We start with an 83-residue helical minibinder, modelled against Acyl-coenzyme A thioesterase 13.

Here is the target: MTSMTQSLREVIKAMTKARNFERVLGKITLVSAAPGKVICEMKVEEEHTNAIGTLHGGLTATLVDNISTMALLCTERGAPGVSVDMNITYMSPAKLGEDIVITAHVLKQGKTLAFTSVDLTNKATGKLIAQGRHTKHLGN

And here is the starting design: MSKKELKERRRVLMSLLRQAKEVKKESKDRNHRRIASLLMYLIKIALAKPEVSEKEVKAYVTKTIKQVKKEDKELEAEAKRNN

Folding the sequences together gives this model.
């Protein structure tokens, strides 16, 4: 049976192929893709950390942005859109060496706006690391 | 990559894009339309980034469209038997 997960894997491979900024996303593993839902994992490595050895808040924002967009690509419309608003609540640190789970959902997709959520959780404990909301404009 | 090679690459990728758009427009299965959208996005990345392998993209897209069309025919046949 034809798989959305494998097709999204090919998209991720192509996205991370080249250029500087997106290279940091080369360490994510796609766990699954379903209609409007994407689950990824990542191990926190030195390149992902701030000066005190925890997951960089800017990288958390990058994960929210990209993985919510991947969830949006897994809809019939499949448009990546342009960011309108992103809100991130940081609740606990993720330390060097820990595995995190990133779960993205499309909460609602209208004609012009899509509303998404992203949870970052500790894989071992299930503890919530951060939670994001991301509103995207789907273009005209 | 030579100018001639870039032009041929673009011709191939645009042909694939047209085929994926056709599946998105015509398939009656929601999952197949979602897959078509992902294929279109993959092709657009390849159009923008020469370092993405055209050969690998063509192989995957062609195989996937063939399978989707086969499954669409099977779904259509099953629907007719149930009516």
């Amino acid at each position: 049976m034809t798989s959305m997960t494998q097709s999204l894997r090919e998209v991720i491979k192509a996205m991370t192929k080249a250029r500087n900024f997106e290279r940091v996303l080369g360490k994510i593993t796609l766990v699954s893709a379903a209609p409007g839902k994407v689950i990824c994992e990542m191990k926190v490595e030195e390149e992902h950390t701030n000066a005190i050895g925890t997951l960089h808040g800017g990288l958390t924002a990058t994960l929210v942005d990209n993985i919510s967009t991947m969830a949006l690509l897994c809809t019939e419309r499949g448009a990546p859109g342009v960011s309108v608003d992103m809100n991130i609540t940081y609740m606990s640190p993720a330390k060097l060496g820990e595995d995190i789970v990133i779960t993205a959902h499309v909460l609602k997709q209208g004609k012009t706006l899509a509303f998404t959520s992203v949870d970052l959780t500790n894989k071992a404990t299930g503890k919530l690391i951060a939670q994001g909301r991301h509103t995207k404009h789907l273009g005209n | 990559m030579s100018k001639k090679e870039l032009k041929e690459r673009r011709r191939v990728l645009m042909s694939l894009l047209r085929q994926a758009k056709e599946v998105k427009k015509e398939s009656k299965d929601r999952n197949h339309r979602r897959i078509a959208s992902l294929l279109m996005y993959l092709i657009k990345i390849a159009l923008a980034k020469p370092e993405v392998s055209e050969k690998e993209v063509k192989a995957y897209v062609t195989k996937t469209i063939k399978q989707v069309k086969k499954e669409d025919k099977e779904l259509e046949a099953e629907a007719k038997r149930n009516n």

The binder's second helix runs through the middle of the interface. Its Leu38, Tyr41 and Leu42 meet a largely nonpolar surface that includes the target's Leu8, Val11 and Leu73, while its Arg30, Arg33 and Arg34 gather around target Glu76 in a neighbouring loop. The third helix follows the target's N-terminal residues.

Every structure and binding effect we discuss is computed, and none is measured. Each design makes substitutions in the best binder so far, which we call the parent.

## Design 1: position 38

The leucine 38 to alanine variant shows much poorer predicted binding. In the parent, this leucine nestles among the target's Met4, Ser7, Leu8, Leu73 and Cys74. The variant has no reliable placement on the target, but a lone methyl group probably leaves too much of that hollow empty.

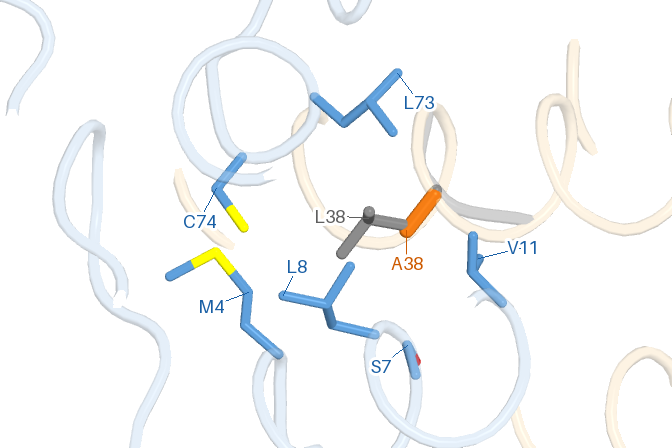
Leucine 38 to alanine, overlaid on the parent's pose, with the old side chain gray, the new one orange, and target residues including Leu8 and Leu73 blue. The close-ups each come from a single predicted structure, whose polar contacts are dashed; the description keeps to bonds found in a majority of the models.

## Design 2: position 34

When we change arginine 34 to glutamate, predicted binding declines sharply. The arginine lies against target Met4, Pro35 and the stretch from Cys74 to Glu76. We have no trustworthy model of the new complex, though a negative charge so near target Glu76 could well be repelled.

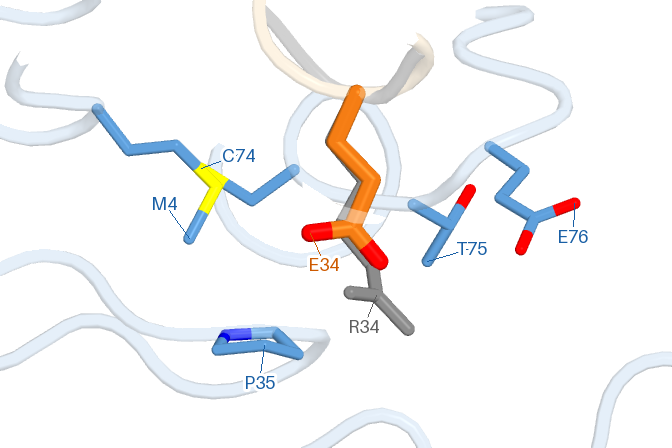
Arginine 34 to glutamate, overlaid on the parent's pose beside target Met4, Pro35 and Glu76.

## Design 3: position 33

For arginine 33 to tyrosine, the computed effect on binding is strongly unfavorable. The arginine forms a salt bridge with target Glu76. Where the tyrosine would sit is uncertain, but a neutral ring cannot supply that charge pairing, which may explain the loss.

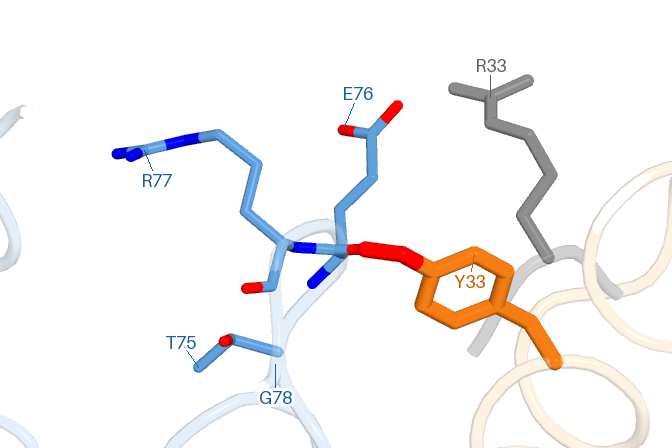
Arginine 33 to tyrosine, with the target loop from Thr75 to Gly78.

## Design 4: position 31

The prediction for asparagine 31 to valine is greatly reduced binding. The asparagine only grazes target Met4, and the variant cannot be placed with confidence, so the contacts don't explain this result.

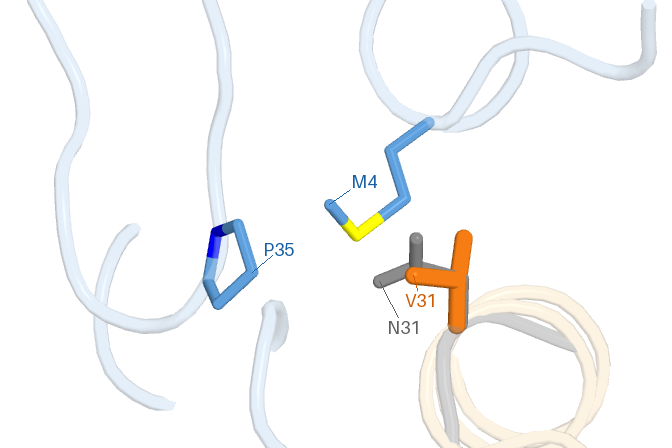
Asparagine 31 to valine, superimposed on the parent near target Met4 and Pro35.

## Design 5: position 71

The glutamate 71 to valine variant shows far weaker modelled binding. The glutamate rests against target Met1 and hydrogen bonds with Thr2, including its backbone. No dependable complex emerges with valine, whose side chain cannot make those bonds, and their loss is a plausible cause.

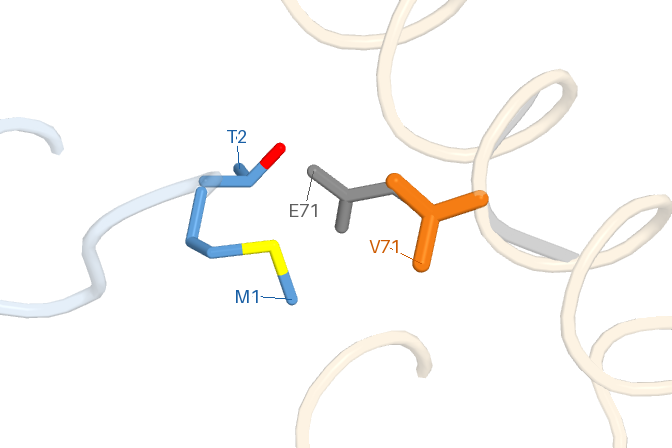
Glutamate 71 to valine, overlaid on the parent's pose beside target Met1 and Thr2.

## Design 6: positions 31 and 51

When asparagine 31 to methionine and glutamate 51 to leucine enter the parent together, predicted binding falls steeply. The asparagine had brushed target Met4, and the glutamate had leaned on target Ala18. Both positions become nonpolar, but with paired substitutions and no secure structure, we cannot divide the blame.

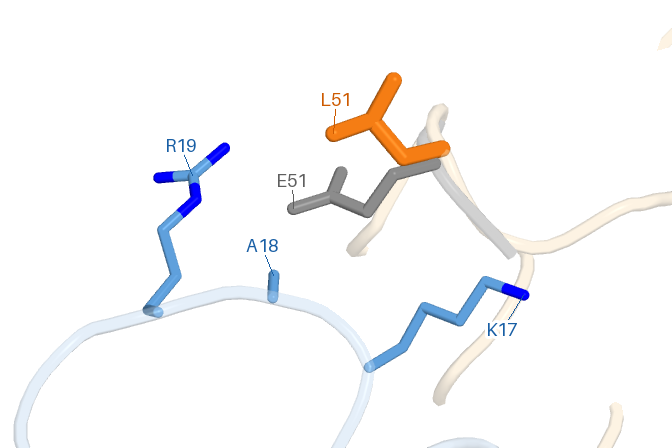
Glutamate 51 to leucine, superimposed on the parent near target Lys17, Ala18 and Arg19.

## Design 7: position 56

Changing glutamate 56 to valine has a very unfavorable effect on computed binding. The parent's glutamate makes a salt bridge to target Lys13, while the variant's position is unresolved. A purely nonpolar side chain may be a poor match for this charged edge of the target.

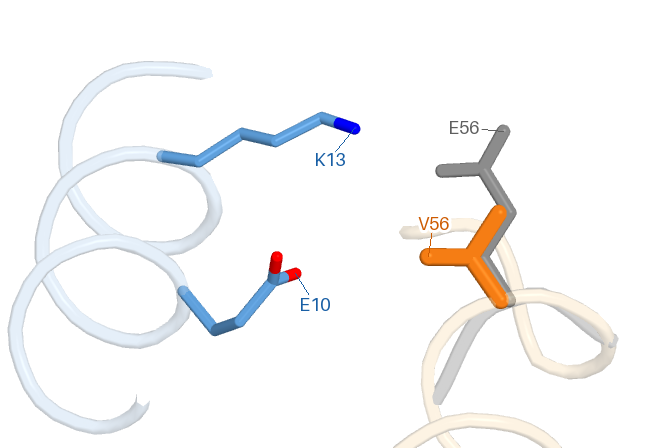
Glutamate 56 to valine, overlaid on the parent's pose beside target Glu10 and Lys13.

## Design 8: position 34

The verdict on arginine 34 to leucine is much reduced predicted binding. Leucine might seem suited to the arginine's nonpolar neighbours, target Met4 and Pro35, yet no convincing bound arrangement results. The contacts leave the reason open.

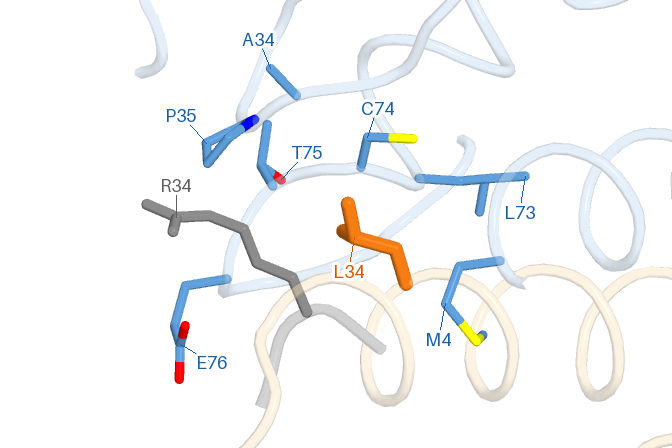
Arginine 34 to leucine, among target Met4, Pro35, Cys74 and Glu76.

## Design 9: position 71

The glutamate 71 to tyrosine variant is expected to bind far more poorly. Tyrosine can hydrogen bond, but it is bulky and uncharged, and we can't say where it would lie. Taken with the valine result, this suggests that glutamate's shape or charge suits the target's Met1 and Thr2.

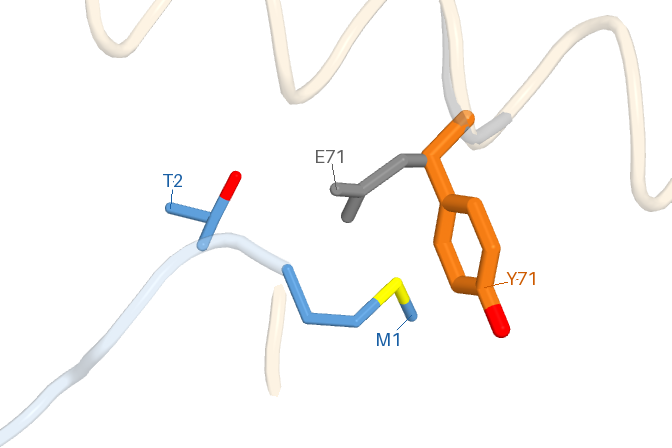
Glutamate 71 to tyrosine, superimposed on the parent next to target Met1 and Thr2.

## Design 10: positions 49 and 56

When we introduce lysine 49 to asparagine along with glutamate 56 to threonine, predicted binding improves greatly. The asparagine keeps the lysine's contact with target Ala18. The threonine gives up the salt bridge to target Lys13 and just skims target Glu10. Elsewhere, binder Ile45 now reaches target Met15, and binder Glu51 reaches target Arg19.

So that salt bridge is dispensable, at least in this combination. This end of the binder may settle more snugly, although neither substitution can take the credit alone. We carry both forward in the new parent.

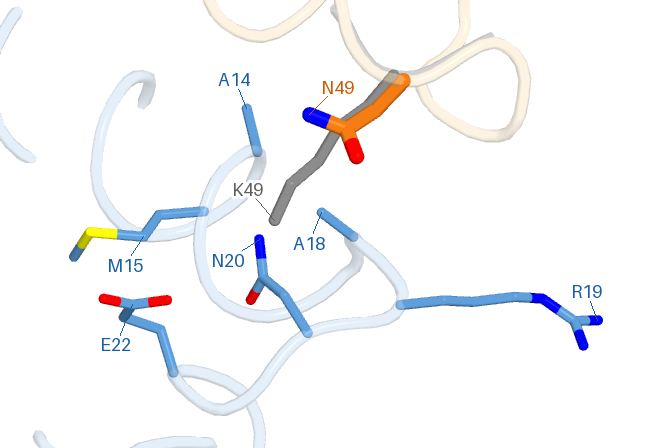
Lysine 49 to asparagine, with target Met15, Ala18 and Arg19 nearby.

## Design 11: position 51

For glutamate 51 to tryptophan, the modelled effect on binding is heavily unfavorable. In our new parent, the glutamate touches target Ala18 and Arg19 and hydrogen bonds to the latter's backbone. The variant yields no reliable complex; perhaps a large ring fits badly where a small, charged group sat.

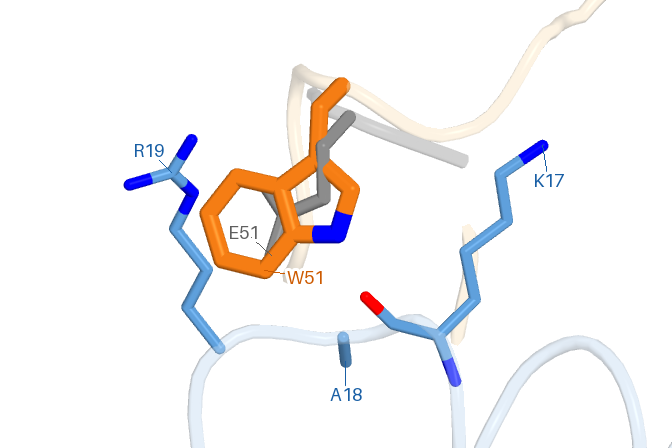
Glutamate 51 to tryptophan, overlaid on the parent's pose beside target Lys17, Ala18 and Arg19.

## Design 12: positions 39 and 41

The prediction for leucine 39 to glutamine with tyrosine 41 to phenylalanine is sharply reduced binding. The leucine had scarcely met target Ser7, whereas the tyrosine lay against target Val11, Leu73 and Pro80. Either the added polarity at 39 or the missing hydroxyl at 41 could matter, and the variant's structure is too uncertain to help us choose.

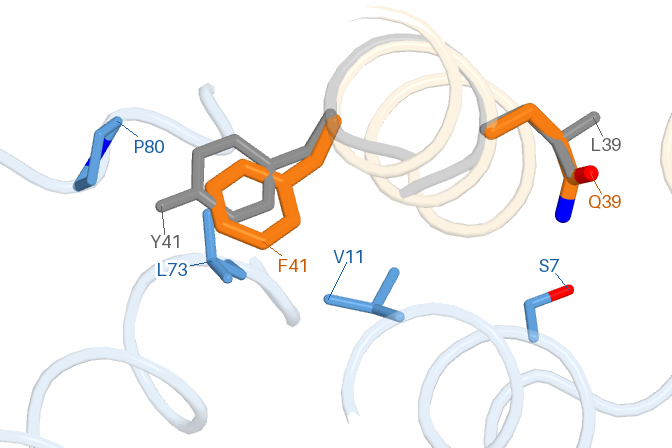
Leucine 39 to glutamine and tyrosine 41 to phenylalanine, superimposed on the parent near target Ser7, Val11, Leu73 and Pro80.

## Design 13: position 51

The glutamate 51 to methionine variant shows much weaker computed binding. No credible arrangement replaces the glutamate's contacts with target Ala18 and Arg19. Methionine is flexible and slimmer than tryptophan, so bulk alone seems an unlikely explanation. An acidic group may simply suit the neighbourhood of target Lys17 and Arg19.

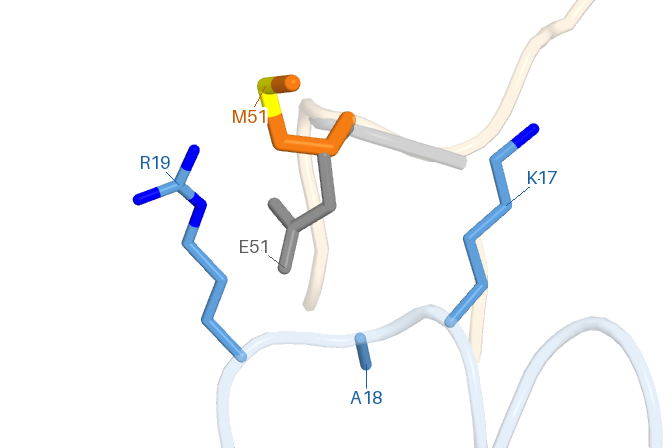
Glutamate 51 to methionine, overlaid on the parent's pose by target Lys17, Ala18 and Arg19.

## Design 14: position 24

When we change lysine 24 to asparagine, predicted binding declines. The lysine hydrogen bonds to the backbone of target Arg77, while the shorter asparagine makes only glancing contact with target Glu76. Farther off, binder Ile45 loses target Met15, and binder Glu71 loses its hydrogen bonds to target Thr2. The shorter reach may let the whole binder shift.

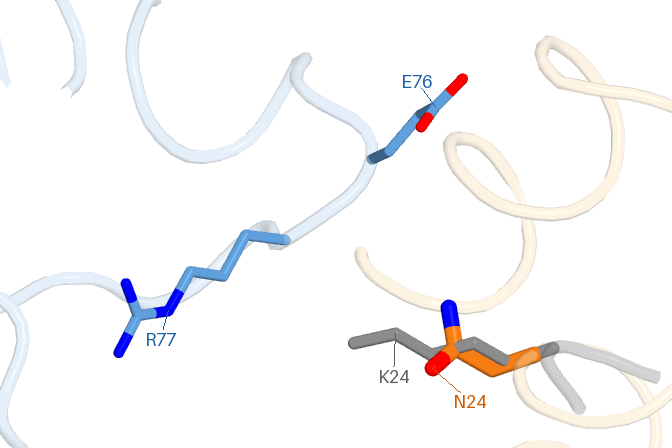
Lysine 24 to asparagine, beside target Glu76 and Arg77.

## Design 15: positions 52 and 60

Together, valine 52 to arginine and tyrosine 60 to serine have a strongly unfavorable effect on predicted binding. The valine had sat on target Ala14. The tyrosine had stretched along target Gln6, Ser7 and Glu10, hydrogen bonding to Ser7. With no firm placement for the variant, crowding at 52 and lost coverage at 60 both remain possible causes.

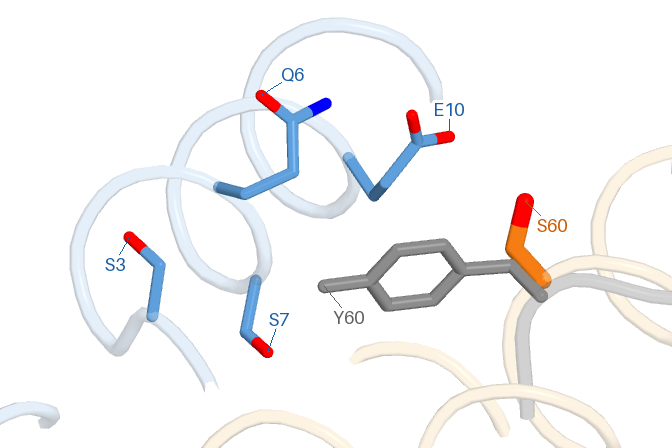
Tyrosine 60 to serine, superimposed on the parent alongside target Gln6, Ser7 and Glu10.

## Design 16: position 34

The verdict on arginine 34 to isoleucine is improved predicted binding. Isoleucine keeps the same target neighbours: Met4, Pro35, Cys74, Thr75 and Glu76. Around it, binder Arg30, Asn31 and Arg33 gain packing against target Pro35, Met4 and Glu76, respectively. In exchange, binder Leu38 loses target Met4, and binder Lys24 and Glu51 lose their bonds to the backbone of target Arg77 and Arg19.

A compact, branched side chain may let this part of the helix sit closer. Being nonpolar may not be enough, since leucine fared badly here, although in a different parent. This design becomes the parent.

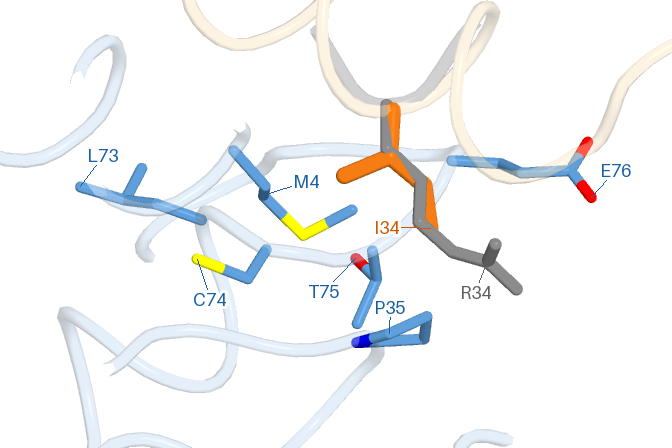
Arginine 34 to isoleucine, among target Met4, Pro35, Cys74 and Glu76.

## Design 17: positions 37 and 38

The variant combining serine 37 to aspartate and leucine 38 to isoleucine shows far poorer modelled binding. The serine's hydrogen bond to the backbone of target Glu76 disappears, and the aspartate hardly engages that loop. The isoleucine retains target Ser7, Leu8 and Leu73 but loses Cys74, and binder Arg30 and Arg33 lose packing too. Repulsion between the aspartate and target Glu76 is plausible, though this pair doesn't isolate it.

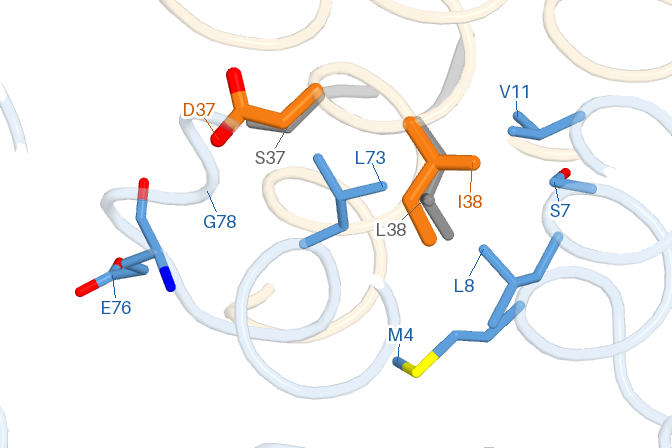
Serine 37 to aspartate and leucine 38 to isoleucine, with target Ser7, Leu8, Leu73 and Glu76.

## Design 18: positions 30 and 38

When arginine 30 to lysine and leucine 38 to valine go into the parent, predicted binding holds roughly steady. The lysine stays against target Glu76 but leaves Pro35, and the valine keeps target Ser7 and Cys74 but leaves Leu8 and Leu73. Among other shifts, binder Glu51 regains its bond to the backbone of target Arg19. Gains may offset losses, and we carry neither substitution forward.

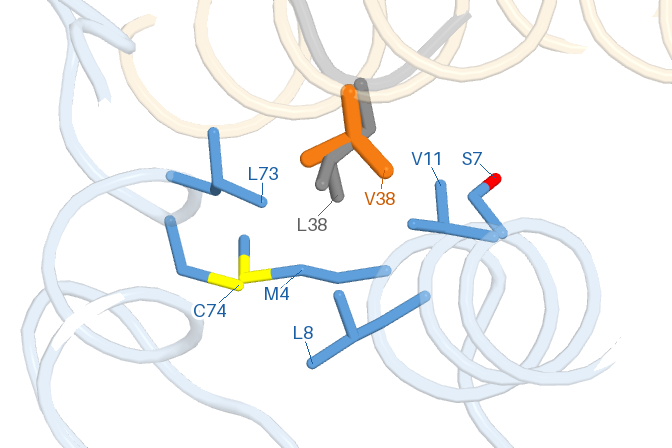
Leucine 38 to valine, among target Ser7, Leu8, Leu73 and Cys74.

## What the target asks of a binder

The best design overall is design 16, which combines arginine 34 to isoleucine, lysine 49 to asparagine and glutamate 56 to threonine. It is predicted to bind far better than the start, and its interface is modelled with confidence.

Here is its sequence: MSKKELKERRRVLMSLLRQAKEVKKESKDRNHRIIASLLMYLIKIALANPEVSEKTVKAYVTKTIKQVKKEDKELEAEAKRNN

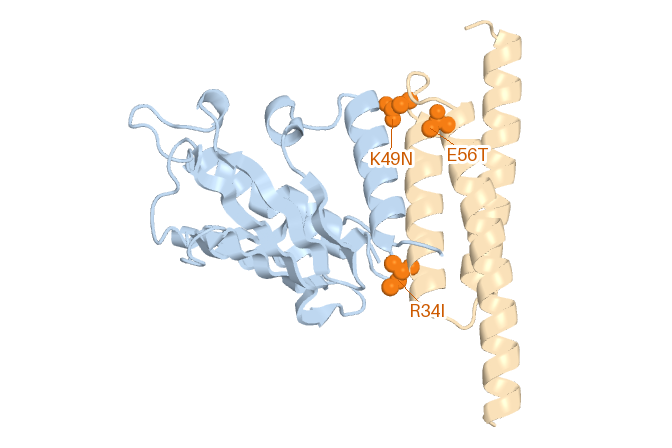
The whole final complex, with the target pale blue, the binder pale orange, and side chains that differ from the start as orange spheres.

The predictions favor a largely nonpolar centre on the binder's second helix: Ile34 against target Met4 and Pro35, Leu38 against target Leu8 and Leu73, and Tyr41 against target Val11 and Pro80. Binder Leu42 and Ile45 extend that surface, though neither is varied here. Position 38 appears to need more bulk than alanine, with valine tolerated alongside lysine at 30.

Around that centre, they favor polar partners. Binder Lys24, Arg33 and Ser37 offer positive charge or hydrogen bonds to the target's Glu76 loop, while binder Tyr60 and Glu71 bond to target Ser7 and Thr2. They also favor keeping the binder's Asn31 and Glu51, and taking Asn49 and Thr56 as a pair.

Finally, the predictions argue against placing acidic side chains near target Glu76, shortening the binder's Lys24, or putting hydrophobic residues at its polar positions 31, 51, 56 and 71. Even where a nonpolar side chain is favored, as at 34, we should not assume that leucine and isoleucine are interchangeable.